# Mutating a minibinder against an Acinetobacter YfiR family protein

The target was a YfiR family protein from Acinetobacter, possibly a single domain of it.

Target sequence: MLCLCAIPIAAQAAEEHADALVNGMISYVRWNPSVQQLNFCMVDGQAKYLSNDIFNPPSSLIRPNNVNVSHYSASALLNNANALNRCHILYFVNSADQTQQRIINASNKQALSISEQNQQCATGSAFCLYRSNQQYRFKINMDSLKQSHIQIDSKVLLLSKKYQGAE

Starting minibinder, 66 residues: MEIYQTIEGDQLRLVWEDDELRFFRNGELFIPANLNAKNVSDEEMRKFIEDFGRAAHEFVKEEEAQ

Co-folded model of the target and the binder:
């Protein structure tokens, strides 16, 4: 008998990427009907939680289903308000929570903000991804969400059900 | 904070405690959601949670109808 028989949780599969979770979050935002392309702005690094193909092809859940990915440093966005305000999604990879907040404060606040490294989720992005038990989960910064001008369906919380563990 | 709702015969209990929102339908826990509510009033949180309860119930009913 393998020692793993004393740990029958081998049925839990590791999630490679948070693609479905992020696409779900995007799908619950009511984007302005005139928007024909979503600008996904990846900030301070290459996403570690997302596949390179997350929007190739575009998810059927997202409308508009044309998503453009651009990469910025935090300083580039802080120094270019036009670029910052074209972002529909701000995806923070390595930015510190205070840097995330500075960028959000400088913006028109119409972007969905998501981070990979913001464990406290008290400052900065509205959504804070983390990995727990080989699955991707998220915490919501309600203060950030309250200050945001995005219109997001509260059903976004149901994404937590999809990632429920064996608890 | 606890909020109770009855929707279409279902007894919903939503518990906001320790940065965690738990949704129960007829006593059965679905899933916790982690929320940070710094600088959010109890009234604002109550309204958000009530909206979520209605949305969650709608989702569950749609899932059961499939």

The target's site included a strand running from Phe138 to Asn141, neighboring Tyr130, and a loop bearing Cys121 and Ala122. Helices supplied Met142, Asp143, Lys146 and a stretch from Ser154 to Lys161. The starting binder paired its fourth strand with the target's strand and laid its helix across these helical residues.

All structures and effects here were computed, not measured, with each outcome resting on how a predicted interface was rated.

## Trial 1: p.Leu35Phe + p.Phe59Trp

Binder Leu35, in the fourth strand, rested against target Ile140 and Met142, while helical Phe59 met target Leu158 and Lys161. Think of this pair as a large downgrade to predicted binding. The variant could not be placed reliably. Both mutations added bulk at existing contacts, so crowding was plausible, but the trial did not separate them.

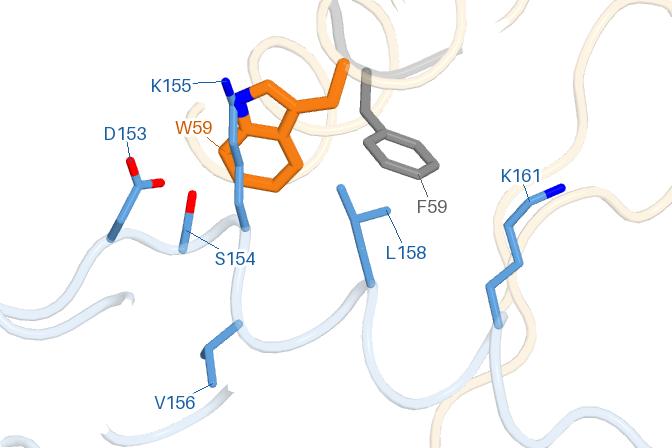
The p.Phe59Trp mutation, overlaid on the earlier pose, with the old side chain in gray, the new one in orange and target residues, including Lys155, Leu158 and Lys161, in blue. The close-ups each come from a single predicted structure, whose polar contacts are dashed; the description keeps to bonds found in a majority of the models.

## Trial 2: p.Phe52Asn

Phe52, in the binder's helix, lay against target Leu157 and Leu158. With p.Phe52Asn, binding dropped, per the model. No dependable pose emerged. A small polar amide probably could not cover the leucines as the aromatic ring had.

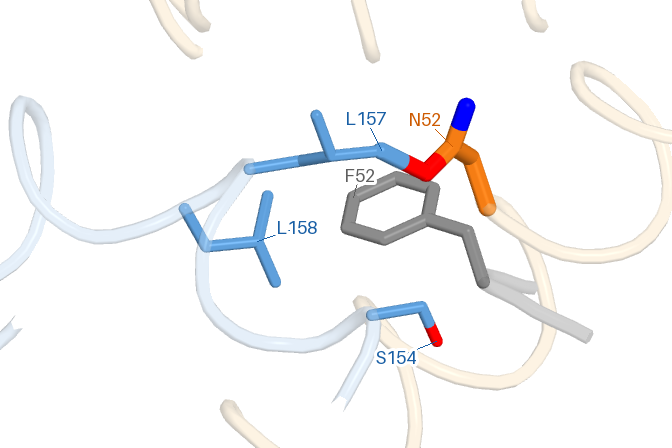
The p.Phe52Asn mutation beside target Ser154, Leu157 and Leu158.

## Trial 3: p.Asp51Ser

The binder's helical Asp51 only grazed target Ser154. Against the target, this variant was predicted to perform worse than the running best. Serine kept the faint contact. Elsewhere, binder Arg13 gained a salt bridge to target Glu167, binder Phe24 reached that same residue, and binder Ala37 met target Met142. These contacts did not explain the decline.

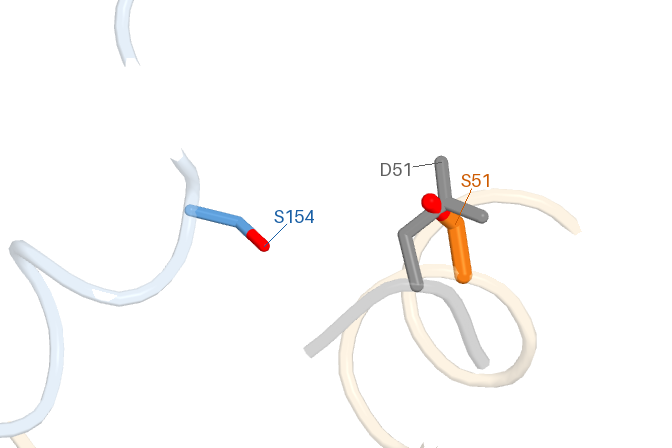
The p.Asp51Ser mutation beside target Ser154.

## Trial 4: p.Ile3Val + p.Ala33Asn + p.Asn34Glu + p.Asn36Ile

Binder Ile3, in the first strand, had no steady contact. In the fourth strand, Ala33 brushed target Leu157 and Ser160. Asn34 hydrogen-bonded to target Tyr130, touched Lys139 and paired its backbone with Ile140. Asn36 sat against target Cys121 and Ala122, with backbone bonds to Ile140 and Met142. Modeling suggested that, with these four mutations, the binder gained affinity, and the variant became the running best.

Val3 stayed clear of the target, Asn33 settled against target Leu157, and Glu34 kept its predecessor's contacts. Ile36 kept its own and added target Lys139, while the backbones of binder Lys38 and Asn39 gained hydrogen bonds to target Asp143. Isoleucine favors strands, and glutamate complements a nearby lysine. Either may have helped, but no mutation was tested alone.

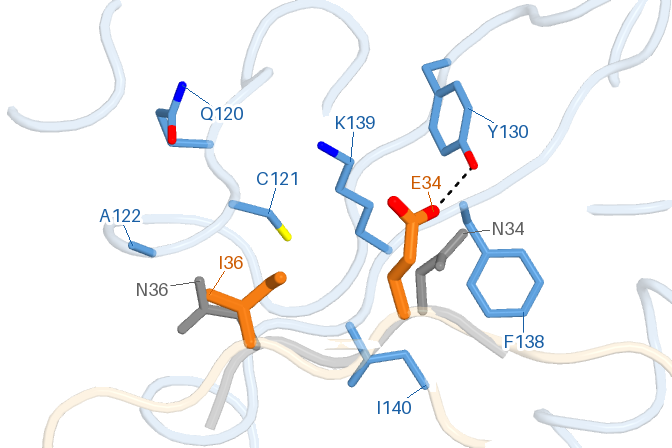
The p.Asn36Ile and p.Asn34Glu mutations near target Cys121, Ala122, Tyr130, Lys139 and Ile140.

## Trial 5: p.Leu35Phe

Binder Leu35 contacted target Ile140 and Met142 from the pairing strand. With phenylalanine there, the complex was expected to be much less stable. Phe35 reached both partners, and binder Glu62 gained a salt bridge to target Lys155. However, binder Val40, Glu44 and Met45 lost their packing with target Asp143, Lys146 and Met142, respectively. The larger ring may have wedged the surfaces apart, which could also account for trial 1.

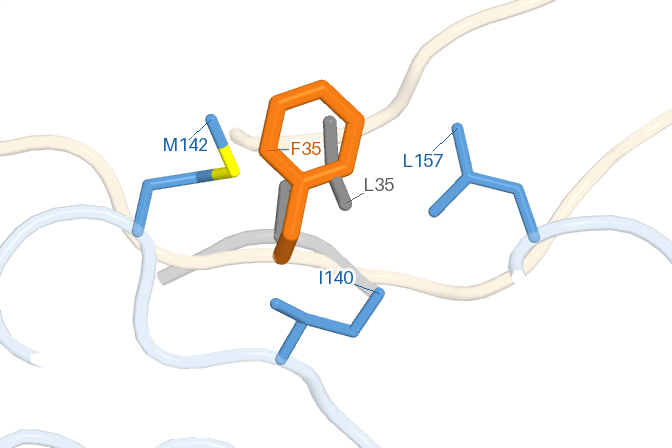
The p.Leu35Phe mutation near target Ile140, Met142 and Leu157.

## Trial 6: p.Ile36Trp + p.Glu58Trp

Binder Ile36 touched target Cys121, Ala122 and Lys139 and paired with the backbone of Ile140 and Met142. Helical Glu58 now only skimmed target Lys155. Think of the two tryptophans as a major setback for modeled binding. The pose became uncertain. An indole at position 36 may have been too large beside the target's loop, although the loss of charge at 58 could also have mattered.

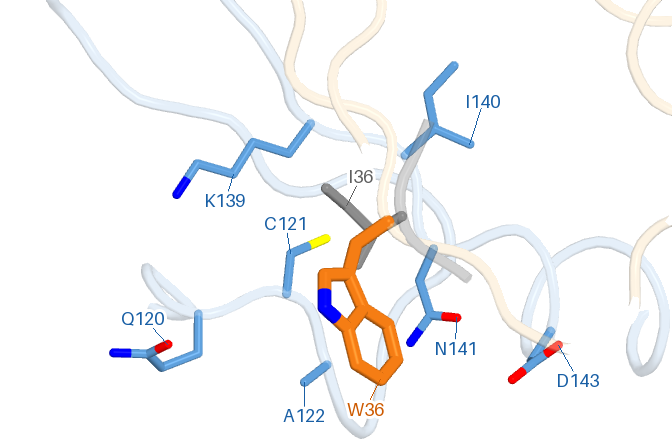
The p.Ile36Trp mutation near target Cys121, Ala122, Lys139 and Ile140.

## Trial 7: p.Ala37Gly + p.Asn39Lys + p.Glu58Gln + p.Glu63Asp

In the binder's loop, Ala37 touched target Met142, and the Asn39 backbone bonded to target Asp143. In its helix, Glu58 grazed target Lys155 and Glu63 had no lasting contact. With all four mutations, binding fell sharply, per the model. No trustworthy placement remained. Glycine may have loosened the loop, and the added positive charge may have suited this lysine-rich site poorly, but neither effect was isolated.

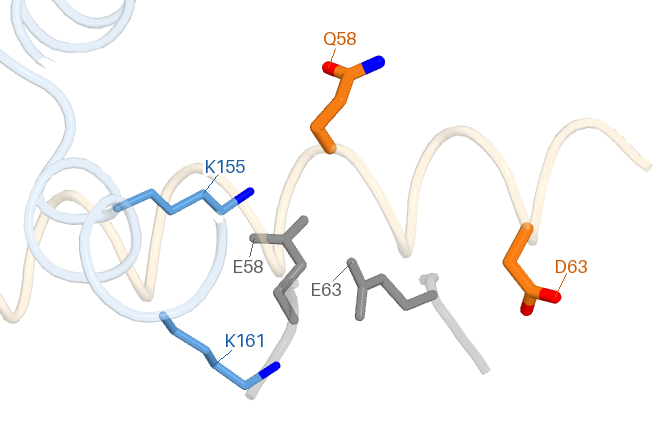
The p.Glu58Gln and p.Glu63Asp mutations, overlaid on the earlier pose, with target Lys155 and Lys161.

## Trial 8: p.Glu34Ile + p.Ile36Met + p.Phe52Asn + p.Phe59Arg

Binder Glu34 hydrogen-bonded to target Tyr130 and touched Lys139, Ile36 met the target's Cys121 loop, and both paired with the target's backbone. Phe52 covered target Leu157 and Leu158, and Phe59 also touched Leu158. This variant was predicted to perform far worse than the running best. Its position was unresolved. Losing a polar bond and two aromatic contacts probably weakened both strand and helix interactions; p.Phe52Asn had already been unfavorable alone.

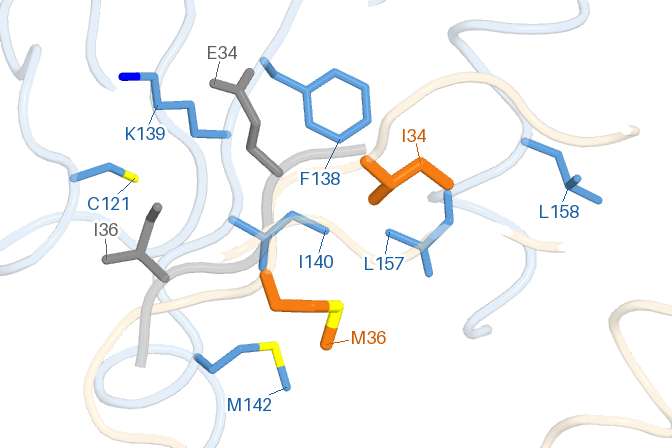
The p.Ile36Met and p.Glu34Ile mutations, overlaid on the earlier pose, near target Cys121, Lys139, Ile140 and Met142.

## Trial 9: p.Ile31His

Ile31, in the binder's fourth strand, leaned on target Gln164. Modeling suggested that, upon p.Ile31His, the binder roughly retained its affinity, and the mutation was not kept. Histidine made only a glancing contact with Gln164, and binder Ile36 lost touch with target Cys121. Position 31 apparently did not require an aliphatic side chain.

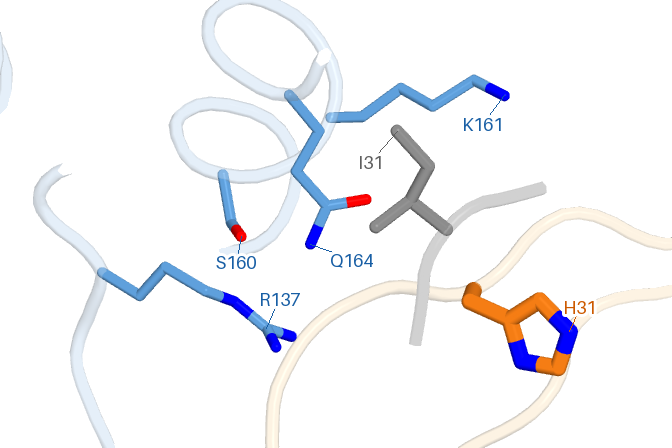
The p.Ile31His mutation near target Ser160, Lys161 and Gln164.

## Trial 10: p.Leu21Tyr

Leu21, in the binder's third strand, made marginal contact with target Leu157. With tyrosine in its place, the predicted complex was far less stable. The model could not settle on a pose. So faint an original contact explained little, though a larger ring with a hydroxyl might have disturbed the binder's own packing.

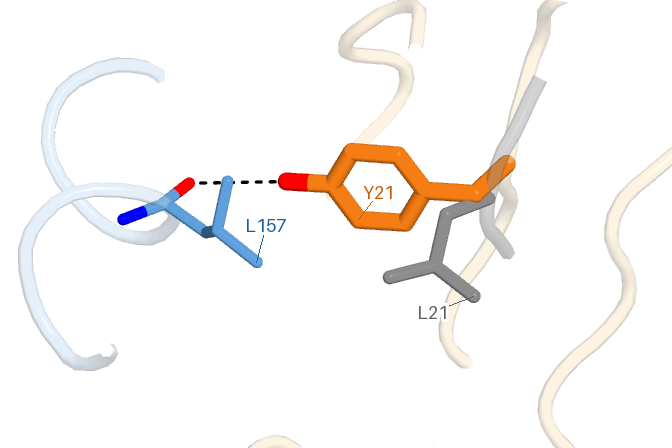
The p.Leu21Tyr mutation beside target Leu157.

## Trial 11: p.Asn33Val + p.Ile36Pro + p.Asn39Glu + p.His57Phe

Binder Asn33 rested on target Leu157, Ile36 paired with the backbone of target Ile140 and Met142, and Asn39 bonded through its backbone to target Asp143. Helical His57 had no steady partner. Think of this set as a steep downgrade to computed binding. No reliable arrangement was found. Proline lacks a backbone NH and could have broken the strand pairing, while Glu39 could have repelled Asp143. Their shares remained unknown.

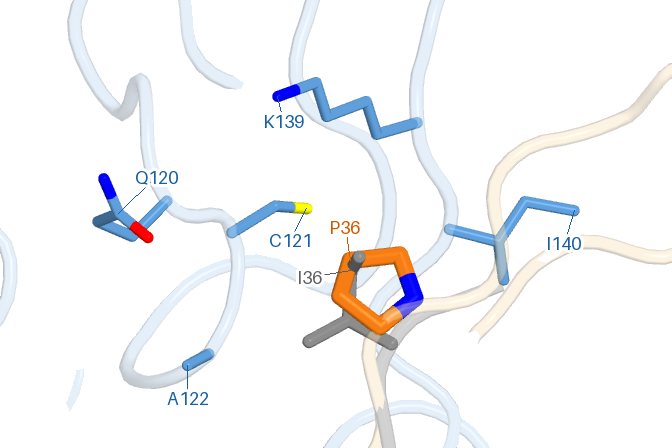
The p.Ile36Pro mutation near target Cys121, Ala122, Lys139 and Ile140.

## Trial 12: p.Asp51Ser + p.Phe52Gln

In the binder's helix, Asp51 brushed target Ser154, and Phe52 lay over target Leu157 and Leu158. When both were mutated, binding dropped heavily, per the model. Ser51 still brushed Ser154, while Gln52 reached Leu157 but not Leu158. As with asparagine, a polar amide seemed a poor cover for the leucines, although p.Asp51Ser had carried its own cost in trial 3.

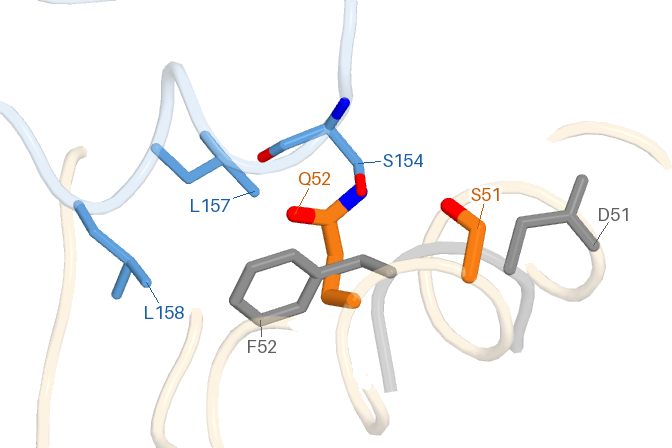
The p.Phe52Gln and p.Asp51Ser mutations near target Ser154, Leu157 and Leu158.

## Trial 13: p.Ile31Tyr + p.Lys38Met

Binder Ile31 touched target Gln164. Lys38, in the binder's loop, met target Ala122 and bonded through its backbone to Asp143. Against the target, this variant performed much worse than the running best in the prediction. Tyr31 contacted target Leu158 and hydrogen-bonded to its backbone, but Met38 only skimmed Asp143, and binder Asn39 and Val40 lost their contacts with that aspartate. The loosened loop probably outweighed the new bond; either mutation could have caused it.

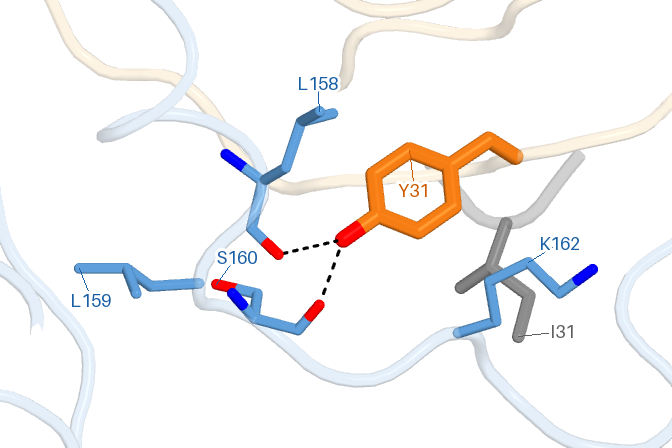
The p.Ile31Tyr mutation, with the old binder overlaid on the new pose, near target Leu158, Leu159, Ser160 and Lys162.

## Trial 14: p.Glu34Trp

Binder Glu34 hydrogen-bonded to target Tyr130, lay against Lys139 and paired with Ile140. Modeling suggested that, upon p.Glu34Trp, the binder lost a great deal of affinity. Its placement became unreliable. Asparagine and glutamate had both bonded to Tyr130, so this spot seemed to favor a modest polar group over a bulky ring.

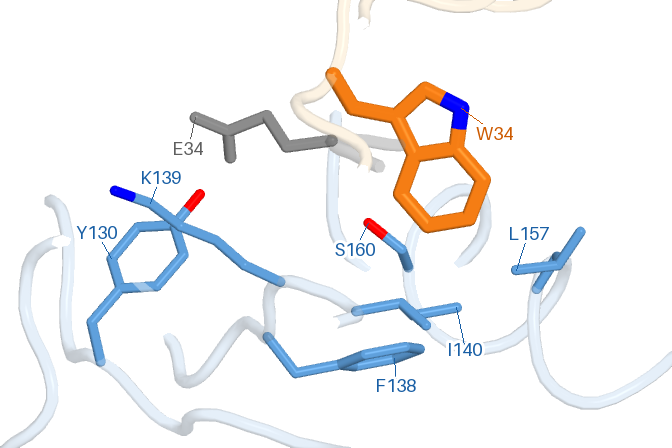
The p.Glu34Trp mutation near target Tyr130, Phe138, Lys139 and Ile140.

## Trial 15: p.Ala55Leu

The binder's helical Ala55 sat against target Lys155. With leucine there, the complex was expected to be markedly less stable. No convincing pose was obtained. Alanine probably let the helices approach closely, leaving little room for a longer, branched side chain.

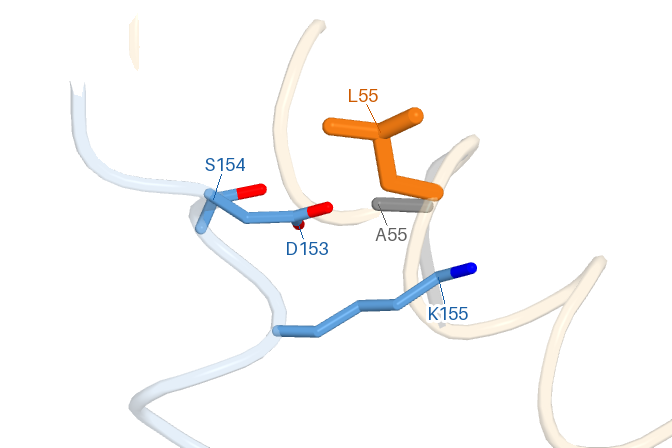
The p.Ala55Leu mutation, overlaid on the earlier pose, near target Asp153, Ser154 and Lys155.

## Trial 16: p.Val40Lys

Val40, in the binder's loop, nestled against target Met142 and Asp143. Think of p.Val40Lys as a severe downgrade to predicted binding. The binder's position was left in doubt. Although Asp143 offered an opposite charge, lysine probably spoiled the nonpolar packing around Met142 and may have been repelled by target Lys146.

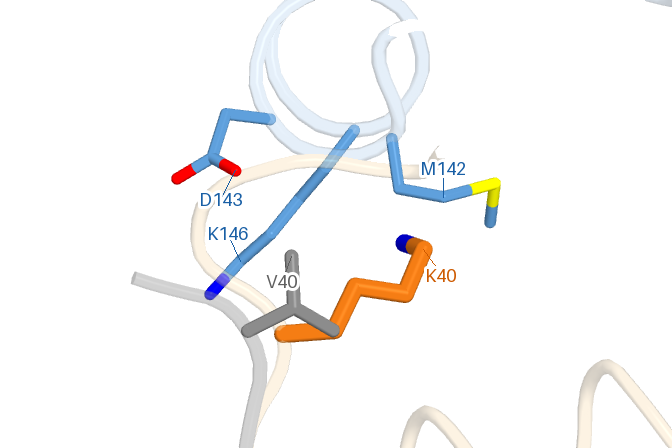
The p.Val40Lys mutation, overlaid on the earlier pose, near target Met142, Asp143 and Lys146.

## Trial 17: p.Gln11Lys + p.Phe30His

Neither Gln11, in the binder's second strand, nor Phe30, in its fourth, touched the target consistently. With both mutated, binding rose, per the model, and the variant became the running best. Lys11 remained out of contact, His30 brushed target Lys162 and Tyr163, and binder Glu34 added packing against target Tyr130. A more polar ring may have suited the interface's edge, but these small changes neither fully explained the gain nor assigned it to one mutation.

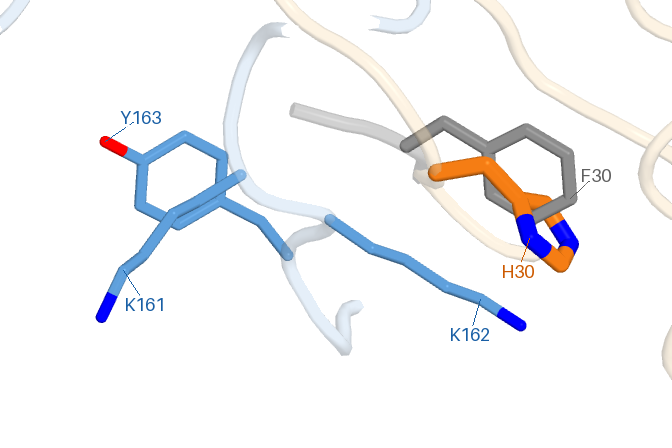
The p.Phe30His mutation near target Lys161, Lys162 and Tyr163.

## Trial 18: p.Pro32Thr

Pro32, in the binder's fourth strand, lightly touched target Ser160. Against the target, this variant was predicted to perform better than the running best, and it was kept. Thr32 formed a backbone hydrogen bond to Ser160. Replacing proline restores a backbone NH, and threonine favors strands, so the segment probably became better able to engage the target.

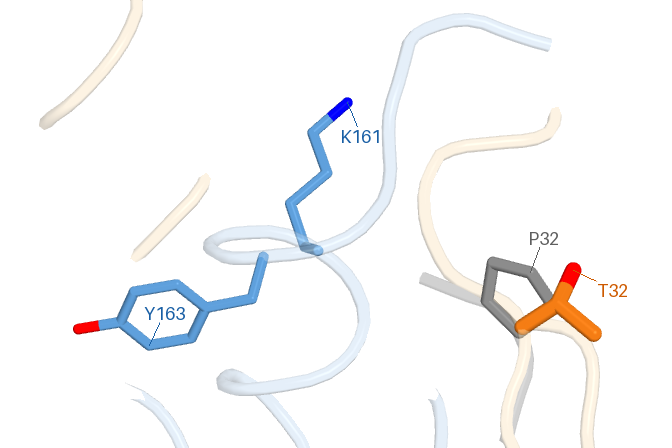
The p.Pro32Thr mutation near target Lys161 and Tyr163.

## The resulting design

The best design overall came from trial 18 and carried p.Ile3Val + p.Gln11Lys + p.Phe30His + p.Pro32Thr + p.Ala33Asn + p.Asn34Glu + p.Asn36Ile. Its predicted binding was far better than the start's, and its interface was modeled with confidence.

Final sequence: MEVYQTIEGDKLRLVWEDDELRFFRNGELHITNELIAKNVSDEEMRKFIEDFGRAAHEFVKEEEAQ

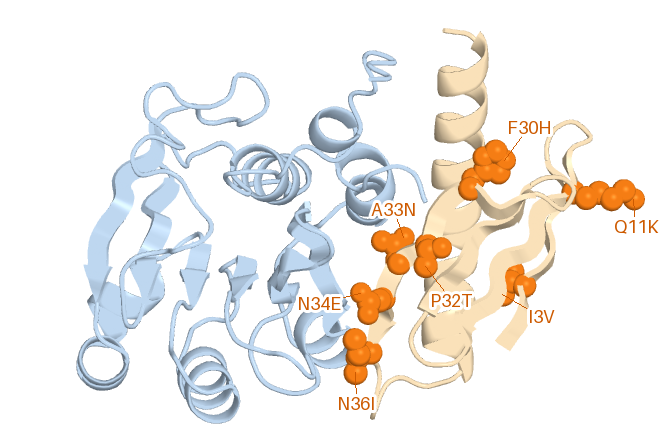
The whole final complex, with the target in pale blue, the binder in pale orange and side chains that differ from the start as orange spheres.

## What this target wants from a binder

The predictions favored a binder strand paired with the backbone of target Ile140 and Met142. Along it, they favored a polar residue at 34 for target Tyr130, leucine at 35 for Ile140 and Met142, and isoleucine at 36 beside Cys121 and Ala122, though that isoleucine was never tested alone. Binder His30, Thr32 and Asn33 extended the hydrogen bonding to target Lys161, Ser160 and Leu157.

The preferred nonpolar surface placed binder Ala37, Val40, Met45 and Phe48 around target Met142, with Phe52 and Phe59 over the Leu157 and Leu158 patch and a small Ala55 against Lys155. Around it, the binder's loop hydrogen-bonded to target Asp143, while binder Glu44 and Glu58 formed salt bridges with target Lys146 and Lys155.

The predictions argued against the bulkier residues tried at binder positions 21, 34, 35 and 55, polar amides at 52, lysine at 40 and serine at 51. Less certainly, since these came in combinations, they disfavored proline or tryptophan at 36 and mutations that loosened the loop's hold on target Asp143.